# Changes to an antibody Fv directed at human RBM12

The target was human RNA-binding protein 12 (RBM12).

Target sequence: FCVYLKGLPFEAENKHVIDFFKKLDIVEDSIYIAYGPNGKATGEGFVEFRNEADYKAALCRHKQYMGNRFIQVHPITK

Starting Fv, numbered sequentially along each chain: VH: QVQLVQSGAEVKKPGASVKVSCKASGYTFTDYYMNWVRQAPRQGLEWMGMINPSGGDTRLNQKFKDRVTMTRDTSTSTVYMELSSLRSEDTAVYYCARSYWDTGEYYFDYWGQGTLVTVSS VL: DIVMTQTPLSLSVTPGQPASISCRSSQSLLYSDGETYFYWYLHKPGQPPQLLIYEVSNRFSGVPDRFSGSGSGTDFTLKISRVEAEDVGVYYCMQSIELPYTFGGGTKVEIK

In silico complex, binder last:
């Protein structure tokens, strides 16, 4: 039960992803944020959820705000 | 059929507070952000912040964040904006305006009629 | 904060003639979903502001086709092909890609 994240702020860290999905049962060790050579997030990431209910709730947070920007939450086809 | 009806005009002294209401009808109240935008005399429009009426979470323009409080009452479909420590430069017309939070349509499709707040000594 | 700069500050237009309003943003309004979060509003005397154009070029419901929006990235234009008396008011551009939402300083359109 994984989601793909787009539009992450440059300063995004695992703690921001955890807070964005607060009250959902995330697999914290699964959080991936892509970083560029300058140490800034490239705007992409993914995270896994432990159950289908929380995964569906995570998809409903699509276009909600992390900091000053809304981010995208997409299902992963695999 | 969407309506946003605001409370009436207010006259306040410097240092006081004002609380403006915005009652929504004709749509599912919890599906939309409610925004507050003001316009001072001979000035442009200024976004003050918004509230998600589903959970009551707010996002405030940092310019106002220590003076503005936004709340809602889902039983009456009403949003409130309270501005404290009023100054003469807070004299403005205050508008509520809705935007859709679920699909990322971050524009203001319906506006309240406006509430004039005058701050004078 | 994203700065929105409108030009001109005012227009005085003969009825039936075209008008053009420019807005420039301090950074790109193109988001990673391929959409551009840029809008035009009209504030007529005695009325609340009303949405004219959403996402650069889409006319909102009930907006006459004499209004058109164009642009990309940081440069945007609103055109009125034939100005009518009912078009009098102050036109504002707005961005919503980033908080706080910000408006341009406005362009007053009046009939001469």
């Amino acid at each position: 039960f994984c989601v793909y994240l787009k539009g992450l702020p440059f300063e995004a860290e695992n703690k921001h992803v955890i807070d964005f999905f607060k009250k959902l049962d995330i697999v914290e060790d699964s959080i991936y944020i892509a970083y560029g050579p300058n140490g800034k997030a490239t705007g992409e990431g993914f995270v896994e959820f432990r159950n289908e209910a929380d995964y569906k709730a995570a998809l409903c947070r699509h276009k909600q705000y992390m900091g000053n920007r809304f981010i995208q939450v997409h299902p992963i086809t695999k | 059929q969407v309506q946003l009806v605001q409370s009436g005009a207010e006259v306040k002294k410097p240092g006081a507070s004002v609380k403006v209401s915005c009652k929504a009808s004709g749509y599912t109240f919890t599906d939309y952000y409610m925004n507050w935008v003001r316009q001072a005399p001979r000035q442009g429009l200024e976004w003050m912040g918004m509230i998600n009426p589903s959970g009551g979470d707010t996002r405030l323009n940092q310019k106002f964040k220590d003076r503005v409080t936004m709340t809602r009452d889902t039983s009456t479909s009403t949003v409130y904006m309270e501005l404290s420590s009023l100054r003469s430069e807070d004299t403005a017309v205050y508008y509520c305006a809705r935007s859709y939070w679920d699909t990322g349509e971050y524009y203001f499709d319906y506006w309240g009629q406006g509430t004039l707040v005058t701050v004078s000594s | 904060d994203i700065v929105m700069t409108q030009t001109p500050l005012s227009l005085s237009v003969t009825p039936g003639q075209p008008a053009s309003i420019s807005c420039r943003s301090s950074q790109s309004l193109l988001y990673s979903d391929g959409e551009t979060y840029f809008y035009w509003y009209l504030h007529k005397p005695g009325q609340p502001p009303q949405l004219l154009i959403y996402e650069v070029s889409n006319r909102f419901s009930g907006v006459p086709d004499r209004f058109s929006g164009s642009g990309s990235g940081t440069d945007f234009t609103l055109k009125i092909s034939r100005v009518e008396a009912e078009d009098v008011g102050v036109y504002y551009c707005m961005q919503s890609i980033e908080l706080p939402y910000t408006f341009g300083g406005g362009t007053k359109v009046e009939i001469k």

All structures and binding outcomes described here were predicted by computation, and none was measured experimentally.

## Step 1: heavy-chain Arg59Tyr

With heavy-chain Arg59Tyr in CDR-H2, the design ranked slightly lower than the starting Fv, which remained the parent sequence. The arginine had hydrogen-bonded to the backbone of target Tyr65 and Gly67, whereas the tyrosine only rested against Tyr65. Light-chain contacts also shifted, losing their polar bonds to target Lys63, and either loss may have mattered.

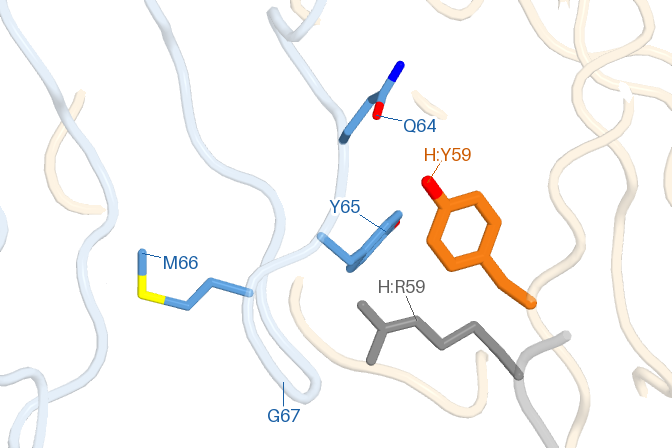
Heavy-chain Arg59Tyr, with the old side chain in gray, the new one in orange and target Gln64 through Gly67 in blue. Only one of the repeated predictions is pictured each time, with dashes for its possible hydrogen bonds; the text follows the consensus of the predictions, so the two can differ.

## Step 2: light-chain Ile97Tyr

Light-chain Ile97Tyr in CDR-L3 probably gave a poorer predicted binder and was not kept. Isoleucine had grazed target Asn68, Arg69 and Phe70, and tyrosine grazed only the latter two. Heavy-chain hydrogen bonds appeared elsewhere, but the salt bridge from light-chain Glu98 to target Arg69 was lost, perhaps outweighing them.

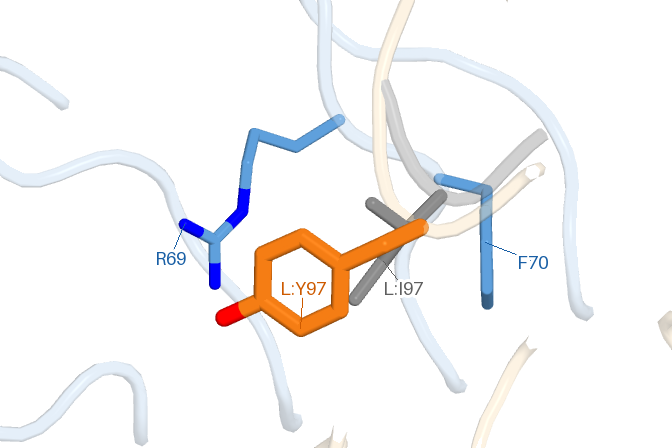
Light-chain Ile97Tyr beside target Arg69 and Phe70.

## Step 3: light-chain Ser96Gly

Light-chain Ser96Gly ranked lower and was discarded. The serine had made only marginal contact with target Phe70, and the variant could not be placed reliably on the target. Glycine may have loosened CDR-L3, which carried light-chain Glu98, Leu99 and Tyr101 into the interface.

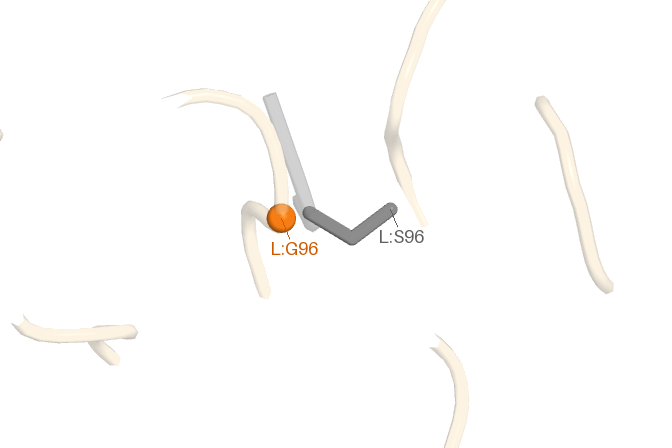
Light-chain Ser96Gly, with no target residue near enough to draw.

## Step 4: heavy-chain Asp102Ser

Heavy-chain Asp102Ser in CDR-H3 produced a better predicted binder, which became the parent sequence. Aspartate had brushed target His62, while serine made no lasting contact. However, neighboring heavy-chain Trp101 gained a backbone hydrogen bond with target Gln64, suggesting an indirect benefit through the conformation of the loop.

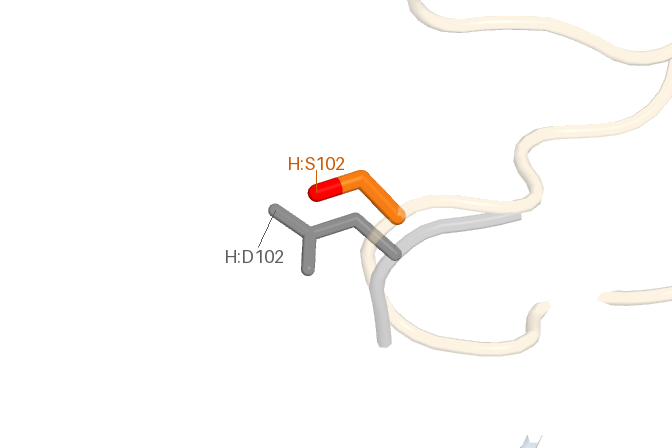
Close-up of heavy-chain Asp102Ser.

## Step 5: heavy-chain Ser102Asp and light-chain Glu55Tyr

Combining heavy-chain Ser102Asp with light-chain Glu55Tyr ranked higher, and both were carried forward. The restored aspartate lightly touched target Gln64, and neither residue at the CDR-L2 position engaged the target steadily. Because the design now differed from the starting Fv only by light-chain Glu55Tyr, that change appeared helpful, although the contacts did not explain why.

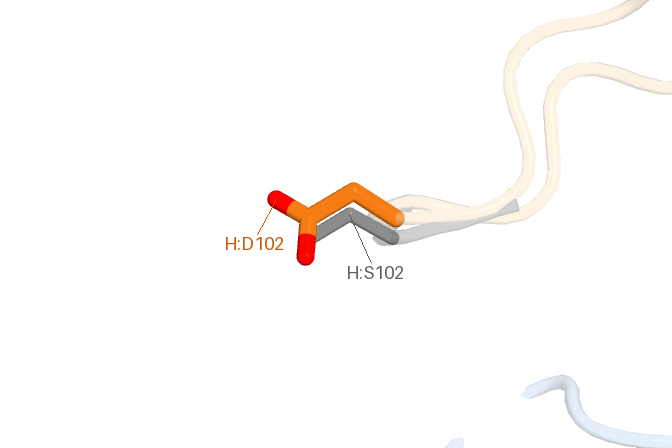
Close-up of heavy-chain Ser102Asp.

## Step 6: light-chain Tyr37Ile and Ile97Val

The variant with light-chain Tyr37Ile and Ile97Val was expected to be a much weaker binder and was dropped. No dependable complex emerged. In the parent sequence, this CDR-L1 tyrosine had hydrogen-bonded to target Lys63 and lain against Phe70, roles suited to a hydroxyl and a ring that isoleucine lacks. Its loss was the likelier cause, since light-chain Ile97 had made only glancing contacts, but the changes were not separated.

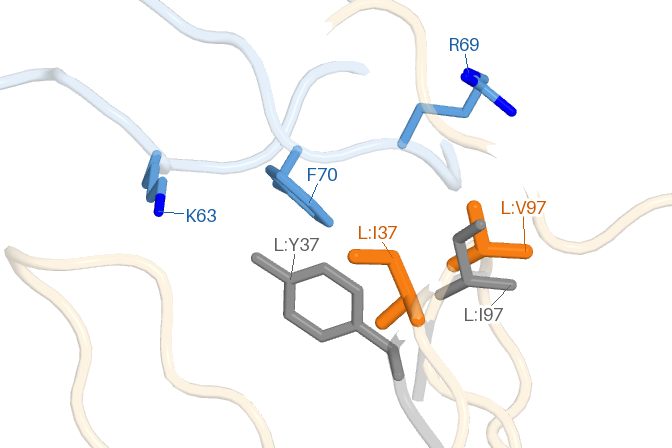
Light-chain Tyr37Ile and Ile97Val with target Lys63, Arg69 and Phe70.

## Step 7: heavy-chain Asn52Asp and light-chain Tyr55Glu

Heavy-chain Asn52Asp with light-chain Tyr55Glu ranked far lower, so the parent sequence stood. Neither replaced residue had held a steady target contact, and the variant's binding geometry was uncertain. The pair undid the net change of step 5 while adding negative charge to CDR-H2, and both may have contributed.

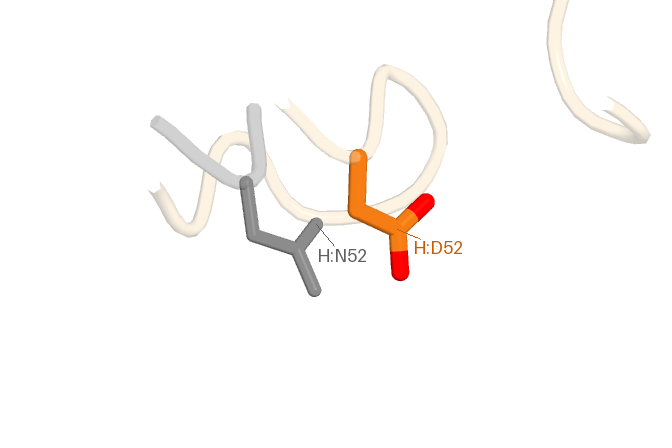
Close-up of heavy-chain Asn52Asp.

## Step 8: heavy-chain Tyr33Ser

A poorer predicted binder resulted from heavy-chain Tyr33Ser in CDR-H1, and the tyrosine was retained. Its ring had skimmed target Gln64 and Tyr65, which the shorter serine no longer reached consistently. Light-chain Glu98 gained packing against target Asn68, but this apparently did not compensate for the missing bulk.

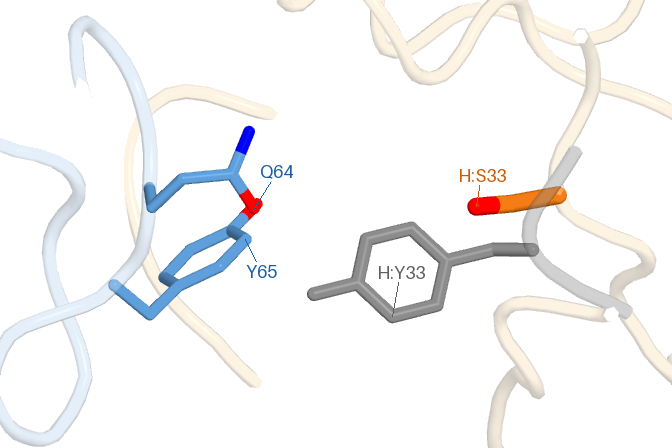
Heavy-chain Tyr33Ser near target Gln64 and Tyr65.

## Step 9: heavy-chain Asp102Pro and light-chain Tyr55Glu

The design carrying heavy-chain Asp102Pro and light-chain Tyr55Glu was expected to be a stronger binder and became the parent sequence. Proline lightly touched target His62 as well as Gln64, while the light-chain position still had no stable contact. As the only remaining difference from the starting Fv, proline could be credited with the gain. It may have restrained CDR-H3 in a useful shape.

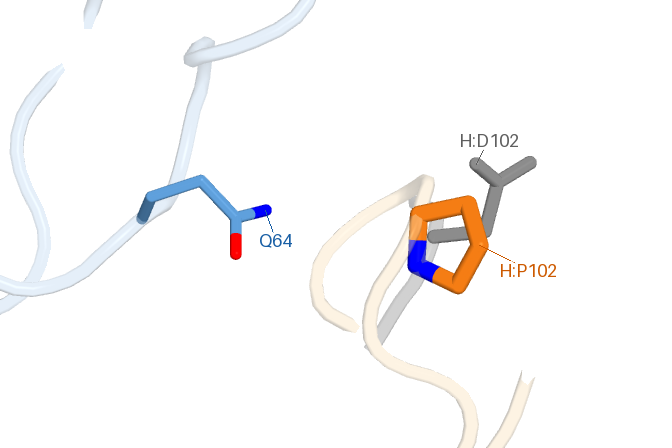
Heavy-chain Asp102Pro next to target Gln64.

## Step 10: heavy-chain Tyr33Trp and Pro102Asp

Heavy-chain Tyr33Trp and Pro102Asp together made a far poorer predicted binder and were rejected. The tyrosine had grazed target Tyr65, and the proline His62 and Gln64, but the new contacts could not be assigned with confidence. Tryptophan may have been too large for the site, although removing the favorable proline probably accounted for some of the decline.

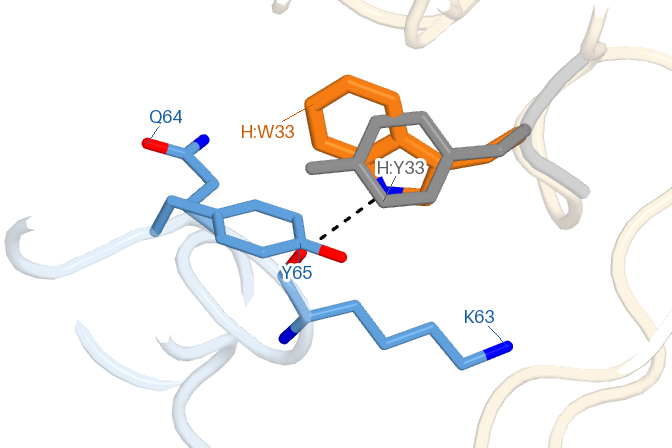
Heavy-chain Tyr33Trp with target Lys63, Gln64 and Tyr65, the old binder superimposed on the new pose.

## Step 11: heavy-chain Tyr100Arg

Heavy-chain Tyr100Arg in CDR-H3 ranked lower and was not adopted. Neither side chain contacted the target steadily, and packing on target Tyr65 and Arg69 actually increased elsewhere, so the contacts left the result unexplained. The aromatic ring may have supported the loop internally.

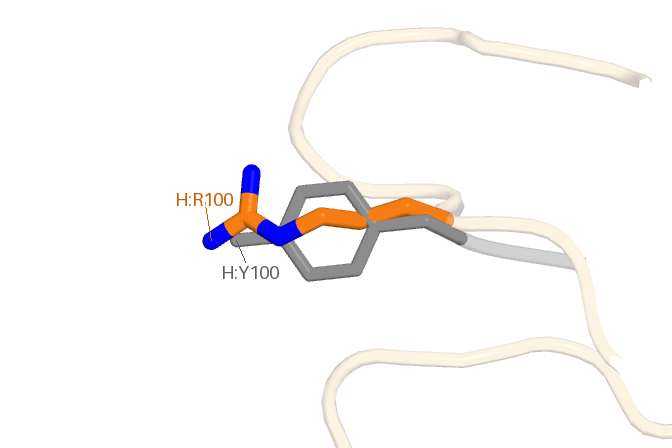
Close-up of heavy-chain Tyr100Arg.

## Step 12: heavy-chain Pro102Asp and light-chain Asp33Glu

With heavy-chain Pro102Asp and light-chain Asp33Glu, the Fv was expected to be a much weaker binder, and the parent sequence was kept. The CDR-L1 aspartate had formed a salt bridge with target Lys63, but the variant found no convincing binding arrangement. Glutamate preserves the charge yet is longer, which might have spoiled that geometry. Its effect was confounded by the loss of the proline.

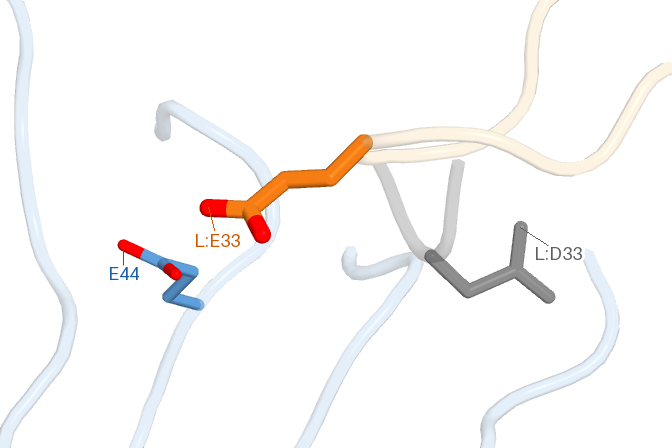
Light-chain Asp33Glu with target Glu44, the old binder overlaid on the new pose.

## Step 13: heavy-chain Gly55Glu, light-chain Ser32Thr and Val56Gly

Heavy-chain Gly55Glu with light-chain Ser32Thr and Val56Gly ranked slightly higher, and all three entered the parent sequence. In CDR-L1, threonine preserved serine's backbone hydrogen bond with target Lys6 and its hydrogen bond to Gln72, as suits another small hydroxyl side chain. The other positions, in CDR-H2 and CDR-L2, had no persistent contact before or after, so the small gain could not be traced to any one change.

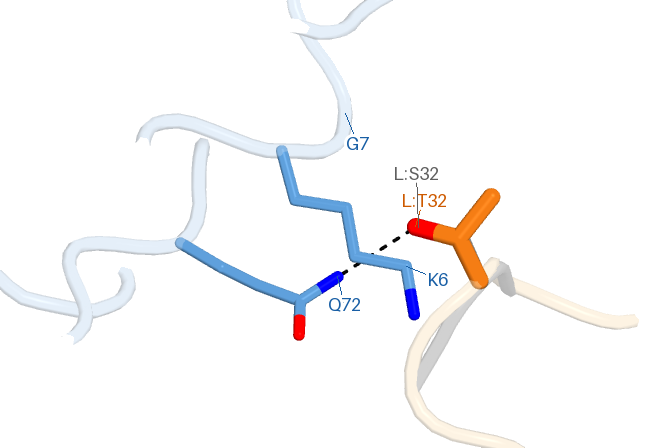
Light-chain Ser32Thr beside target Lys6, Gly7 and Gln72.

## Step 14: heavy-chain Gly104Trp, light-chain Tyr31Asn and Asp33Tyr

Introducing heavy-chain Gly104Trp with light-chain Tyr31Asn and Asp33Tyr gave a far poorer predicted binder, which was set aside. Its placement on the target was unreliable. Light-chain Tyr31 had packed against target Phe70 and Gln72 and hydrogen-bonded to the Phe70 backbone, while light-chain Asp33 had paired with target Lys63. Losing that ring and that charge could each have hurt, as could putting tryptophan where glycine had just reached the same lysine.

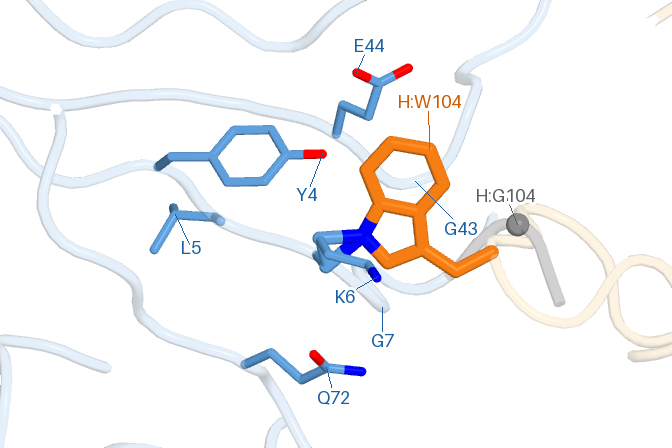
Heavy-chain Gly104Trp with target residues including Tyr4, Lys6, Glu44 and Gln72, the old binder superimposed on the new pose.

## Step 15: light-chain Gln27Glu and Glu55Leu

Light-chain Gln27Glu and Glu55Leu ranked lower together and were not retained. The new CDR-L1 glutamate formed a salt bridge with target Arg69 where glutamine had made no steady contact, and the leucine did not engage the target. Despite other added contacts, heavy-chain Arg59 lost its bond to the target Gly67 backbone and light-chain Tyr37 its packing on target Lys63, possibly at greater cost.

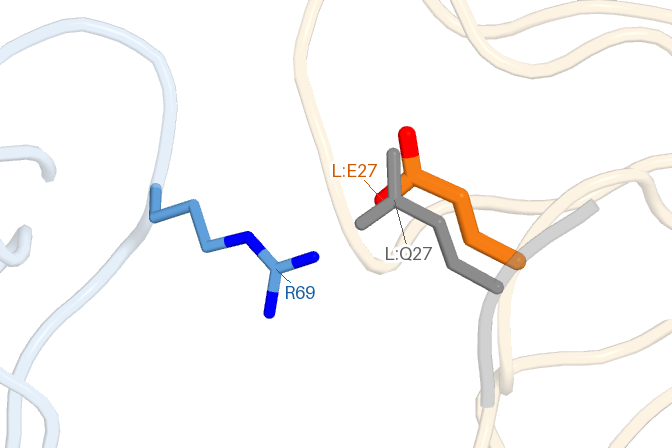
Light-chain Gln27Glu with target Arg69.

## Step 16: light-chain Gln27Glu

On its own, light-chain Gln27Glu ranked about level with the parent sequence, which stayed in place. This time the glutamate only brushed target Arg69, so the salt bridge was not a dependable feature. The comparison suggested that the decline in step 15 involved the leucine, at least in that combination.

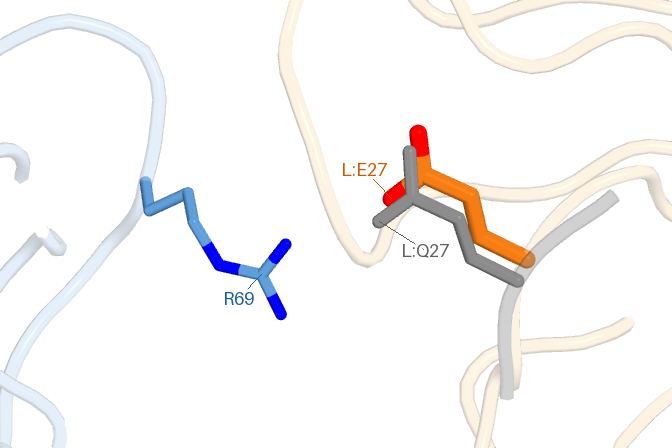
Light-chain Gln27Glu near target Arg69.

## Step 17: heavy-chain Asp57Glu and Glu105Asp

Heavy-chain Asp57Glu and Glu105Asp gave a comparable predicted binder and were not carried forward. Both changes conserved charge, and neither the CDR-H2 nor the CDR-H3 position contacted the target consistently before or after, which may explain the tolerance of altered length.

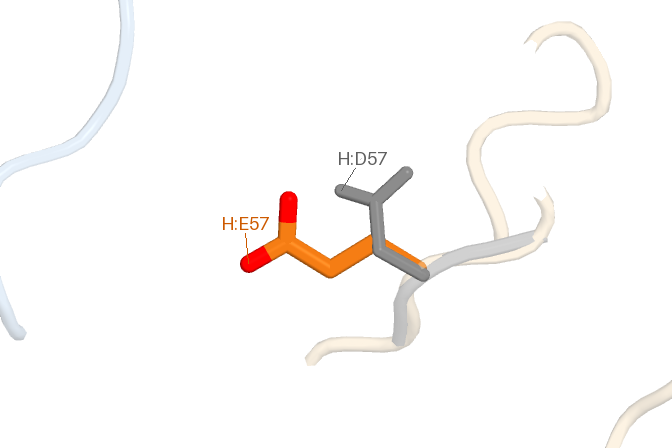
Close-up of heavy-chain Asp57Glu.

## Step 18: light-chain Gly34Asp and Glu55Leu

Light-chain Gly34Asp with Glu55Leu left the ranking essentially unchanged, and the parent sequence was retained. Neither position had a lasting target contact in either design. Elsewhere, packing on target Lys63 passed from light-chain Tyr37 to Tyr31, and contacts with target Gln64 and Tyr65 were added without evident benefit. The leucine was thus tolerated in this pairing.

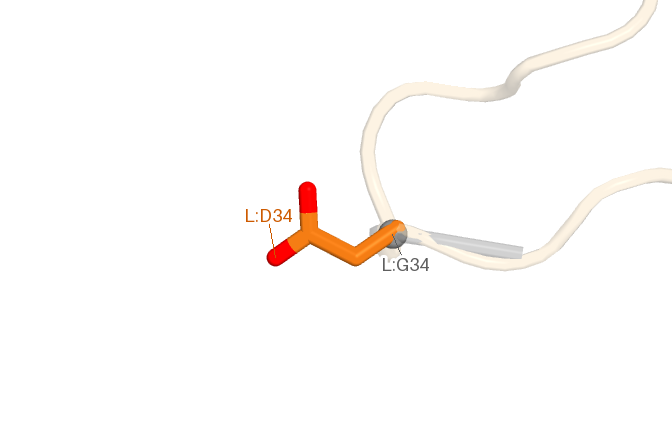
Close-up of light-chain Gly34Asp.

## Heavy-chain Gly55Glu and Asp102Pro with light-chain Ser32Thr and Val56Gly

The best design overall came from step 13 and carried these four changes. It ranked far higher than the starting Fv, and its interface was predicted with moderate confidence.

Final sequence: VH: QVQLVQSGAEVKKPGASVKVSCKASGYTFTDYYMNWVRQAPRQGLEWMGMINPSEGDTRLNQKFKDRVTMTRDTSTSTVYMELSSLRSEDTAVYYCARSYWPTGEYYFDYWGQGTLVTVSS VL: DIVMTQTPLSLSVTPGQPASISCRSSQSLLYTDGETYFYWYLHKPGQPPQLLIYEGSNRFSGVPDRFSGSGSGTDFTLKISRVEAEDVGVYYCMQSIELPYTFGGGTKVEIK

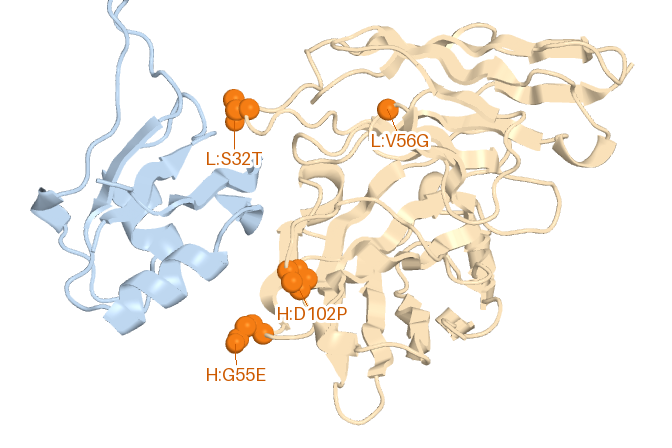
The whole final complex, with the target in pale blue, the binder in pale orange and side chains that differ from the start as orange spheres.

## What the predictions favored against RBM12

The predictions favored aromatic and polar contacts along target Lys63 to Gln72. Light-chain Tyr31 and Tyr37 and heavy-chain Tyr106 gathered around target Phe70, each combining packing with hydrogen bonding. Heavy-chain Met50 and light-chain Leu99 offered nonpolar surface to target Tyr65, light-chain Tyr101 hydrogen-bonded to it, and heavy-chain Trp101 covered target Gln64. Acidic light-chain Asp33 and Glu98 met target Lys63 and Arg69, respectively. None of these was varied alone, so their roles rested mainly on the modelled structure. Arginine, which reached the target backbone, was slightly preferred to tyrosine at heavy-chain position 59, and either serine or threonine at light-chain position 32 bonded to target Gln72.

The clearest preference lay at the edge of the interface, where proline at heavy-chain position 102 ranked above serine, and serine above aspartate. The predictions also favored keeping heavy-chain Tyr33 and Tyr100, light-chain Ser96 and probably light-chain Ile97, despite their sparse contacts. They argued against combinations that disturbed the CDR-L1 tyrosines or aspartate, and against counting a new salt bridge as an improvement when established contacts were lost alongside it.